Side-chain swaps in a nanobody against a Micrococcales metalloprotease

A tryptophan was the bulkiest residue of the site, a mostly helical patch on a metalloprotease from Micrococcales. The binder was a 118-residue nanobody, numbered here sequentially along its chain. All structures and effects came from computation, with none measured by experiment.

Target sequence: MNESVSDVFAALVEQFHLGQTAEEAGWLIGEGLFTDQVEGTALRSLKAPGTAYNDDVLGRDPQPATMDGYVDTRDDNGGVHLNSGIPNHAFYLLAVQLGGYAWERAGRIWYDAITGSHVHTDTDFAGFAAATASAAESRYGKESEELKAVTAAWTEVGVLE

Starting nanobody: QVQLVESGGGLVQAGGSLRLSCAASGSISDIIVMGWYRQAPGKERELVAAIYRLIDVTYYADSVKGRFTISRDNAKNTVYLQMNSLKPEDTAVYYCAAENFESSTQYWGQGTQVTVSS

Each step made two swaps in the parent sequence, meaning the best design up to that point, and was judged against it.

Step 1. F101S with E102Y gave a large predicted loss. In the binder's CDR3, Phe101 had packed against target Leu12 and Trp103, while Glu102 formed salt bridges with target Arg108 and Arg139. The variant had no reliable pose, plausibly because it gave up both a hydrophobic ring and a complementary charge. The parent sequence stayed.

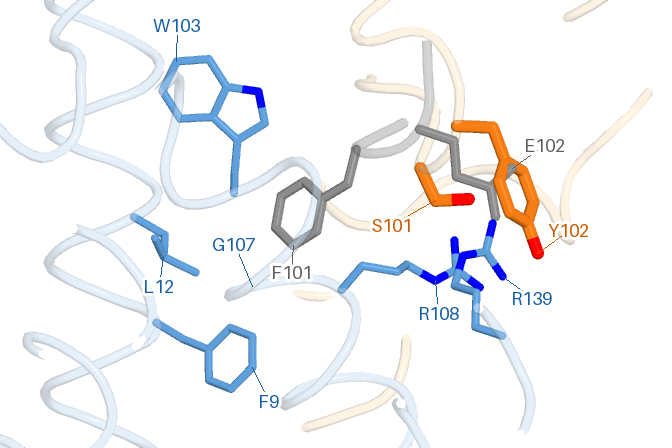
F101S and E102Y overlaid on the parent pose near target Leu12, Trp103, Arg108 and Arg139, with old side chains gray, new ones orange and target residues blue. Each close-up shows one of several predicted models, with close polar atoms joined by dashes; the description keeps to bonds found in a majority of the models.

Step 2. Y52F and I55L made the nanobody less likely to bind, by the model, and were dropped. In CDR2, Tyr52 had hydrogen-bonded to the backbone of target Phe9 and packed on Phe9 and Val13. Binder Ile55 had touched target Phe9, Tyr111 and Ile114. Removing a hydroxyl and moving a branch point left the placement uncertain, and either could have been responsible.

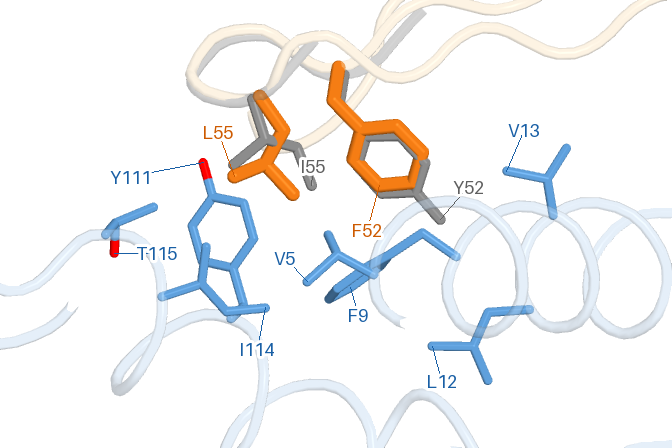
Y52F and I55L beside target Phe9, Val13, Tyr111 and Ile114.

Step 3. L54M with S104A left the prediction essentially unchanged, so the parent sequence stood. Binder Met54 kept the leucine's contact with target Tyr111 but not with Thr115. In CDR3, alanine could not make the serine's hydrogen bond to target Glu104, suggesting that this bond was dispensable.

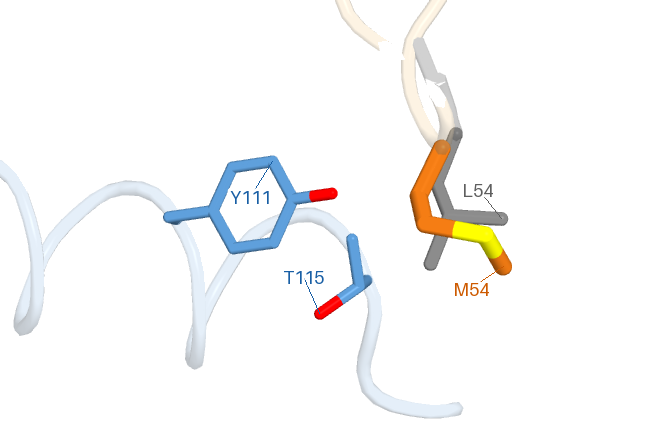
L54M beside target Tyr111 and Thr115.

Step 4. Pairing I32L with S104W brought a large predicted loss, and neither was kept. CDR1 Ile32 had rested on target Arg108 and Tyr111, and binder Ser104 had bonded to target Glu104. No dependable pose emerged. Tryptophan may have been too big where alanine had been tolerated, though the CDR1 swap could also have contributed.

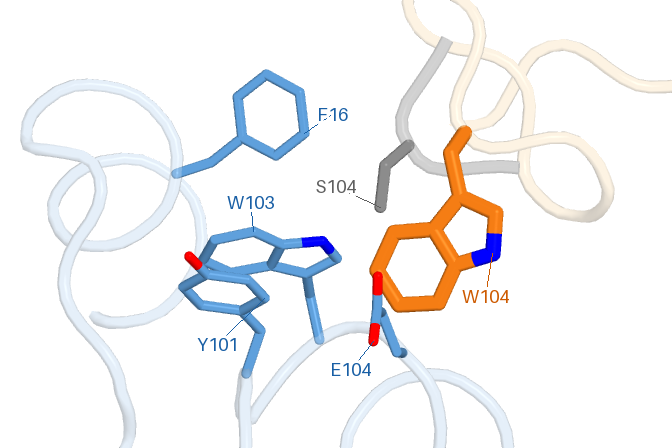
S104W overlaid on the parent pose near target Trp103 and Glu104.

Step 5. I31L and E99M produced a predicted gain and entered the parent sequence. Binder position 31 had no stable target contact before or after. In CDR3, Met99 lay against target Phe16 as the glutamate had, probably suiting the nonpolar ring better without a charge. Framework Tyr37 also gained a hydrogen bond to target His17.

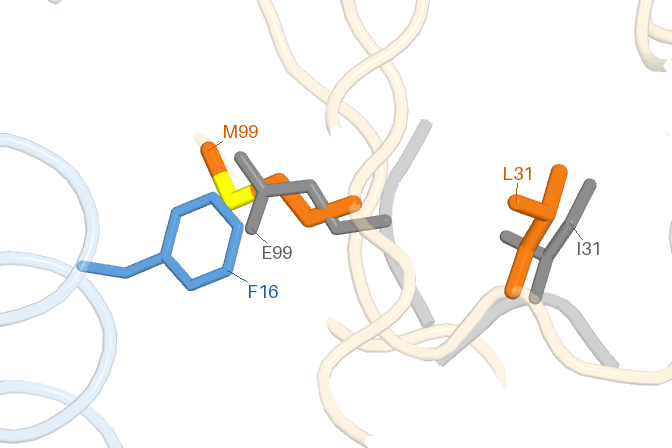
E99M and I31L, shown with target Phe16.

Step 6. Y52V with S104R was a predicted loss and was set aside. Binder Val52 touched target Phe9 and Tyr111 but lacked the tyrosine's backbone hydrogen bond and Val13 contact. Binder Arg104 traded hydrogen bonds to target Trp103 and Glu104 for a salt bridge with Glu104 and packing on target Tyr101. An attractive charge pair did not ensure a better interface.

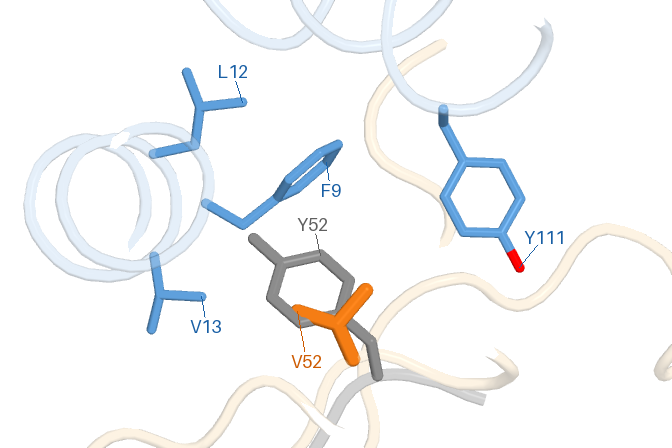
Y52V among target Phe9, Val13 and Tyr111.

Step 7. Y52F and L54D together were about neutral in the model, and the parent sequence remained. Binder Phe52 lost the hydrogen bond but still packed on target Phe9 and Val13. Binder Asp54 added hydrogen bonding to the leucine's contact with target Tyr111. Either the hydroxyl mattered little or the aspartate compensated for it.

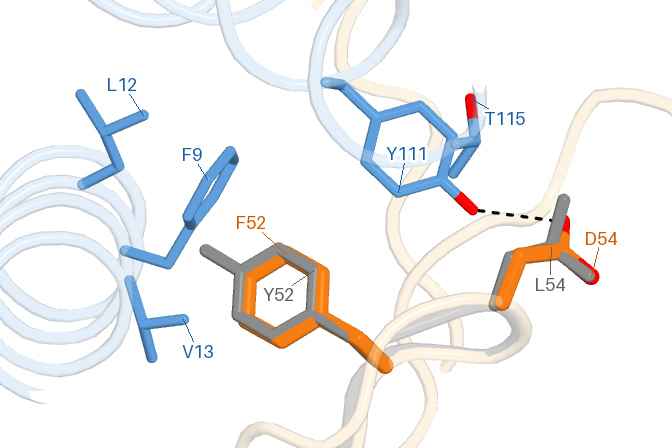
Y52F and L54D near target Phe9, Val13 and Tyr111.

Step 8. With Y52F and I55H, the nanobody was far less likely to bind, by the model, and the pair was discarded. The pose could not be established. Since Y52F had been tolerated in step 7, suspicion fell on binder His55, a polar ring replacing an isoleucine that had packed against target Phe9 and Tyr111.

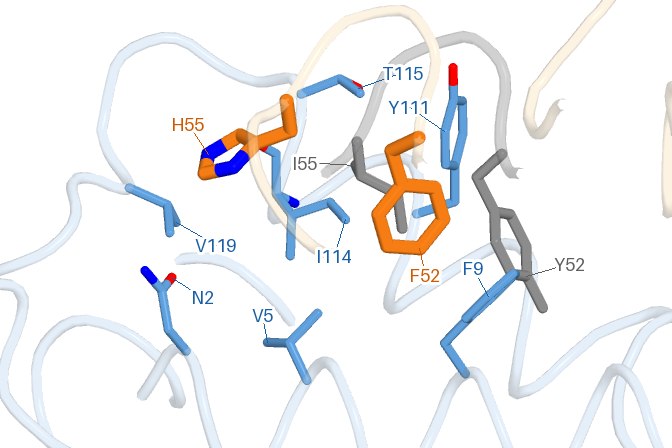
Y52F and I55H near target Phe9, Tyr111 and Ile114.

Step 9. A50L plus Y52Q gave a predicted loss and went no further. Binder Ala50 had only grazed target Val13, whereas leucine packed on Ala10 and Val13. Of the tyrosine's contacts, binder Gln52 kept only the packing on target Phe9. The nanobody shifted, gaining contacts with target Val5 and Ser6 but losing framework Tyr37's hydrogen bond and Leu47's packing with target His17.

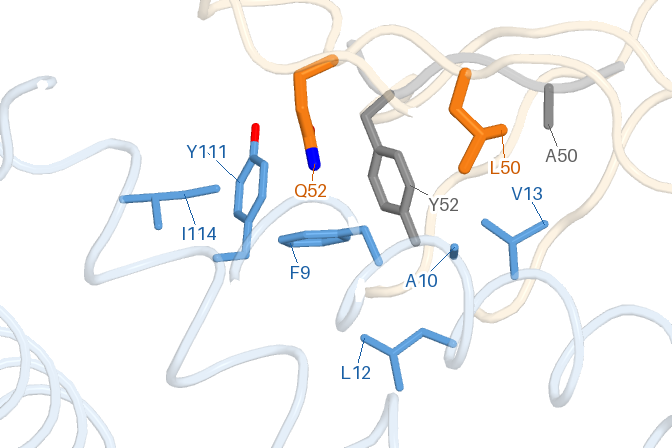
A50L and Y52Q beside target Phe9, Ala10 and Val13.

Step 10. Y52I with M99L lowered the predicted chance of binding, leaving the parent sequence in place. Like valine earlier, binder Ile52 reached target Phe9 and Tyr111 but missed Val13 and the backbone hydrogen bond. Binder Leu99 still met target Phe16. Hydrophobicity alone seemed a poor substitute for the ring at 52.

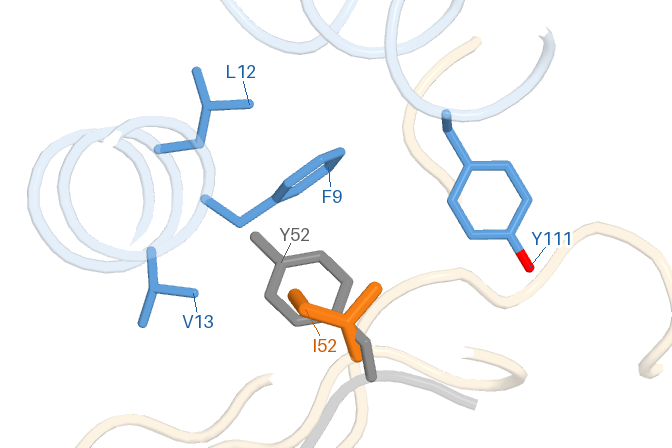
Y52I among target Phe9, Val13 and Tyr111.

Step 11. L54I and Q106T yielded a predicted gain, and both were carried forward. Binder Leu54 had packed on target Tyr111, while isoleucine only brushed Tyr111 and Thr115. In CDR3, Thr106 likewise made lighter contact with target Phe16 than glutamine had. The contacts did not explain the improvement.

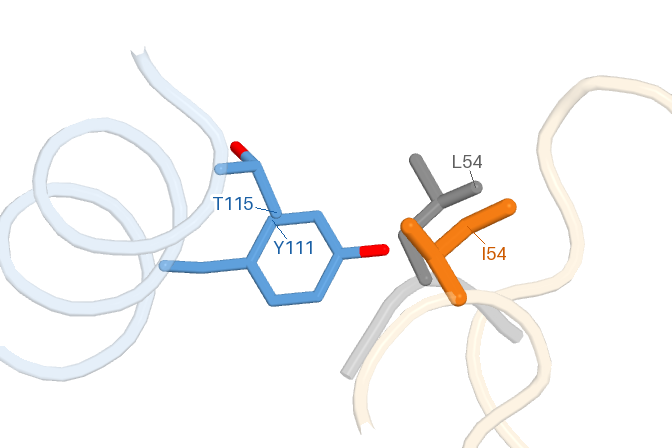
L54I beside target Tyr111 and Thr115.

Step 12. A large predicted loss followed Y52N and Y59G, which were rejected. Both CDR2 tyrosines had packed on target Val13, and Tyr52 also held target Phe9. Asparagine and glycine probably left too little nonpolar surface to cover this helix, and the model found no trustworthy pose.

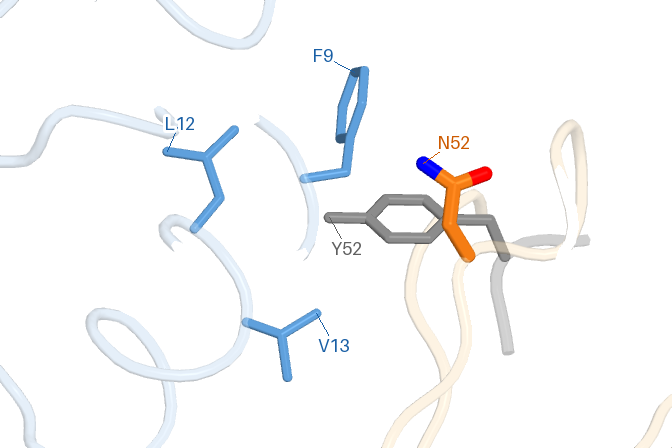
Y52N near target Phe9, Leu12 and Val13.

Step 13. I32F with N100D made the nanobody more likely to bind, by the model, and this variant became the parent sequence. Binder Phe32 lost the isoleucine's contact with target Tyr111, and binder Asp100 skimmed target Phe16 as asparagine had. The benefit may have been indirect. CDR1 Asp30 gained a salt bridge with target Arg108 and a backbone hydrogen bond to Tyr111, against which binder Leu31 now packed. Binder Ser104 lost its bond to target Glu104.

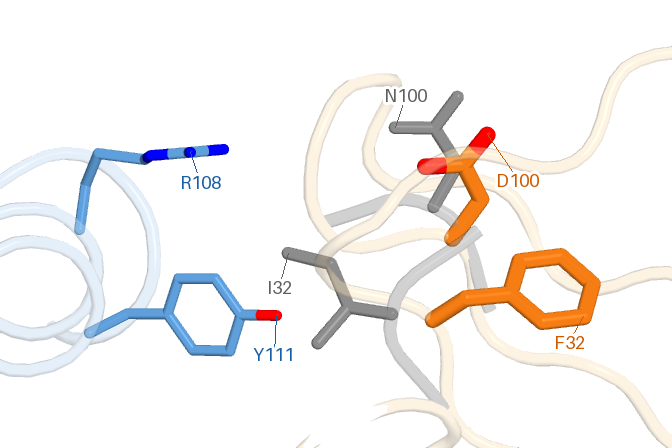
I32F and N100D, shown with target Arg108 and Tyr111.

Step 14. Y52E and Y59F caused a large predicted loss and were not retained. Binder Glu52 left target Phe9 and Val13 to hydrogen-bond with Tyr111, and binder Phe59 no longer held Val13 steadily. A carboxylate was probably ill suited to that nonpolar helix face.

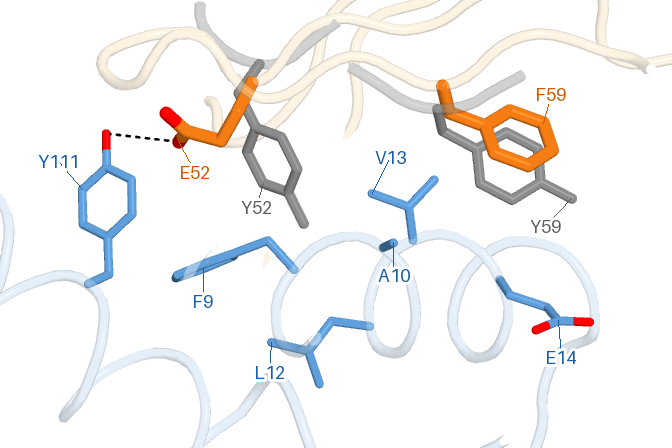
Y52E and Y59F near target Phe9, Val13 and Tyr111.

Step 15. After Y59E and S104Y, binding was much less likely, by the model, so the parent sequence held. Binder Tyr59 had covered target Val13, and binder Ser104 had hydrogen-bonded to target Trp103. No convincing pose remained. Charge at the first position, bulk at the second, or both could have been the cause.

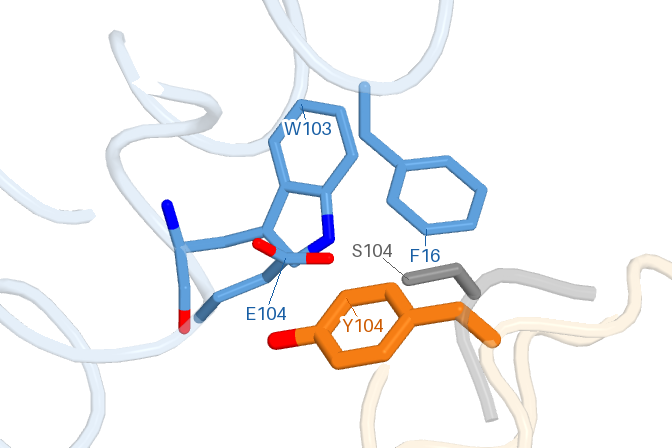
S104Y overlaid on the parent pose near target Phe16, Trp103 and Glu104.

Step 16. I55P combined with S104I was a large predicted loss, with no reliable placement, and was abandoned. Binder Ile55 had packed on target Phe9, Tyr111 and Ile114, and proline would shorten that reach and constrain the loop. Isoleucine at binder position 104 added bulk and lacked the hydroxyl that had met target Trp103.

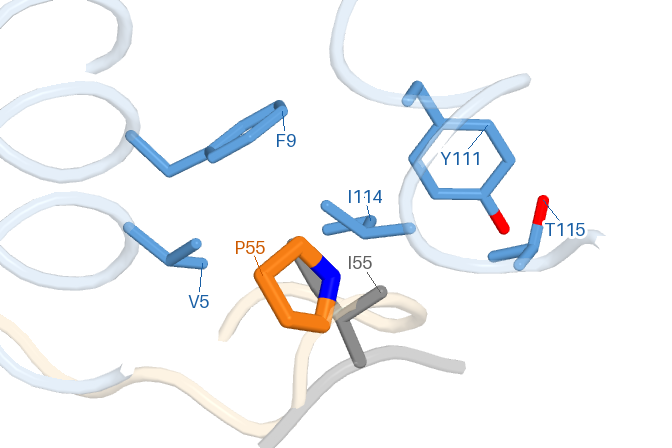
I55P overlaid on the parent pose near target Phe9, Tyr111 and Ile114.

Step 17. M99E and T105N led to a large predicted loss and were discarded. Binder Met99 had by now packed on both target Val13 and Phe16, while binder Thr105 scarcely touched Phe16. The pose became uncertain. Restoring a charge beside these nonpolar residues was a plausible cause, although the starting design had accommodated it.

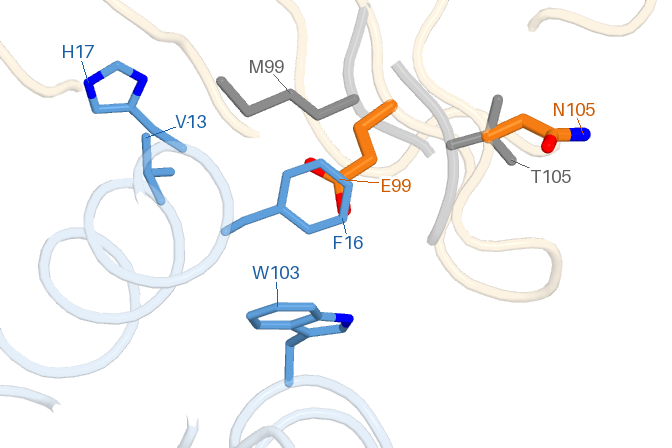
M99E and T105N overlaid on the parent pose near target Val13 and Phe16.

Step 18. L31I with M99L came out as a predicted loss, and the parent sequence was kept. Binder Ile31 lost the leucine's packing on target Arg108 and Tyr111. Binder Phe32 took up those contacts, but Asp30 lost its salt bridge and backbone hydrogen bond. Binder Leu99 retained target Phe16 but not Val13, perhaps lacking methionine's reach.

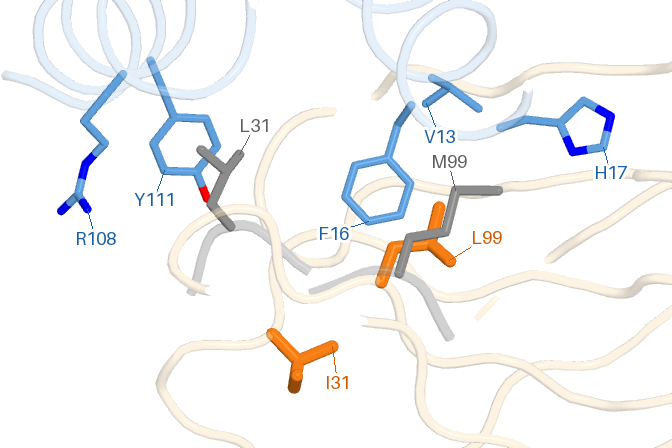
L31I and M99L near target Val13, Phe16, Arg108 and Tyr111.

The best design overall came from step 13 and carried I31L, I32F, L54I, E99M, N100D and Q106T. It had a confidently modelled interface and was a large predicted gain over the start.

Final nanobody: QVQLVESGGGLVQAGGSLRLSCAASGSISDLFVMGWYRQAPGKERELVAAIYRIIDVTYYADSVKGRFTISRDNAKNTVYLQMNSLKPEDTAVYYCAAMDFESSTTYWGQGTQVTVSS

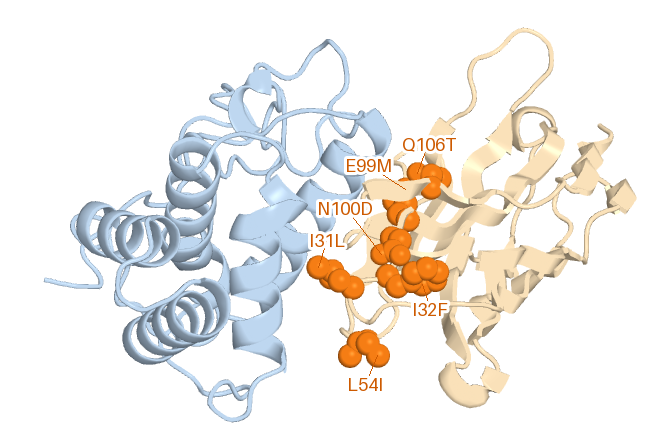
The whole final complex, with the target pale blue, the binder pale orange and side chains that differ from the start as orange spheres.

The predictions favored nonpolar cover for target Phe9, Leu12, Val13, Phe16 and Trp103. On the binder, this meant an aromatic ring at 52, isoleucine at 55, tyrosine at 59, methionine at 99 and phenylalanine at 101. Around that core, binder Asp30 and Glu102 paired with target Arg108, and binder Leu31 packed on target Arg108 and Tyr111. Framework Tyr37 and Leu47 held target His17, and binder Ser104 hydrogen-bonded to target Trp103. Binder position 54 accepted varied chemistry.

Because swaps came in pairs, these preferences remained inferences. The predictions favored avoiding nonaromatic residues at binder position 52, replacement of Ile55 or Tyr59, a charge at 99, bulky side chains at 104, and the joint removal of Phe101 and Glu102.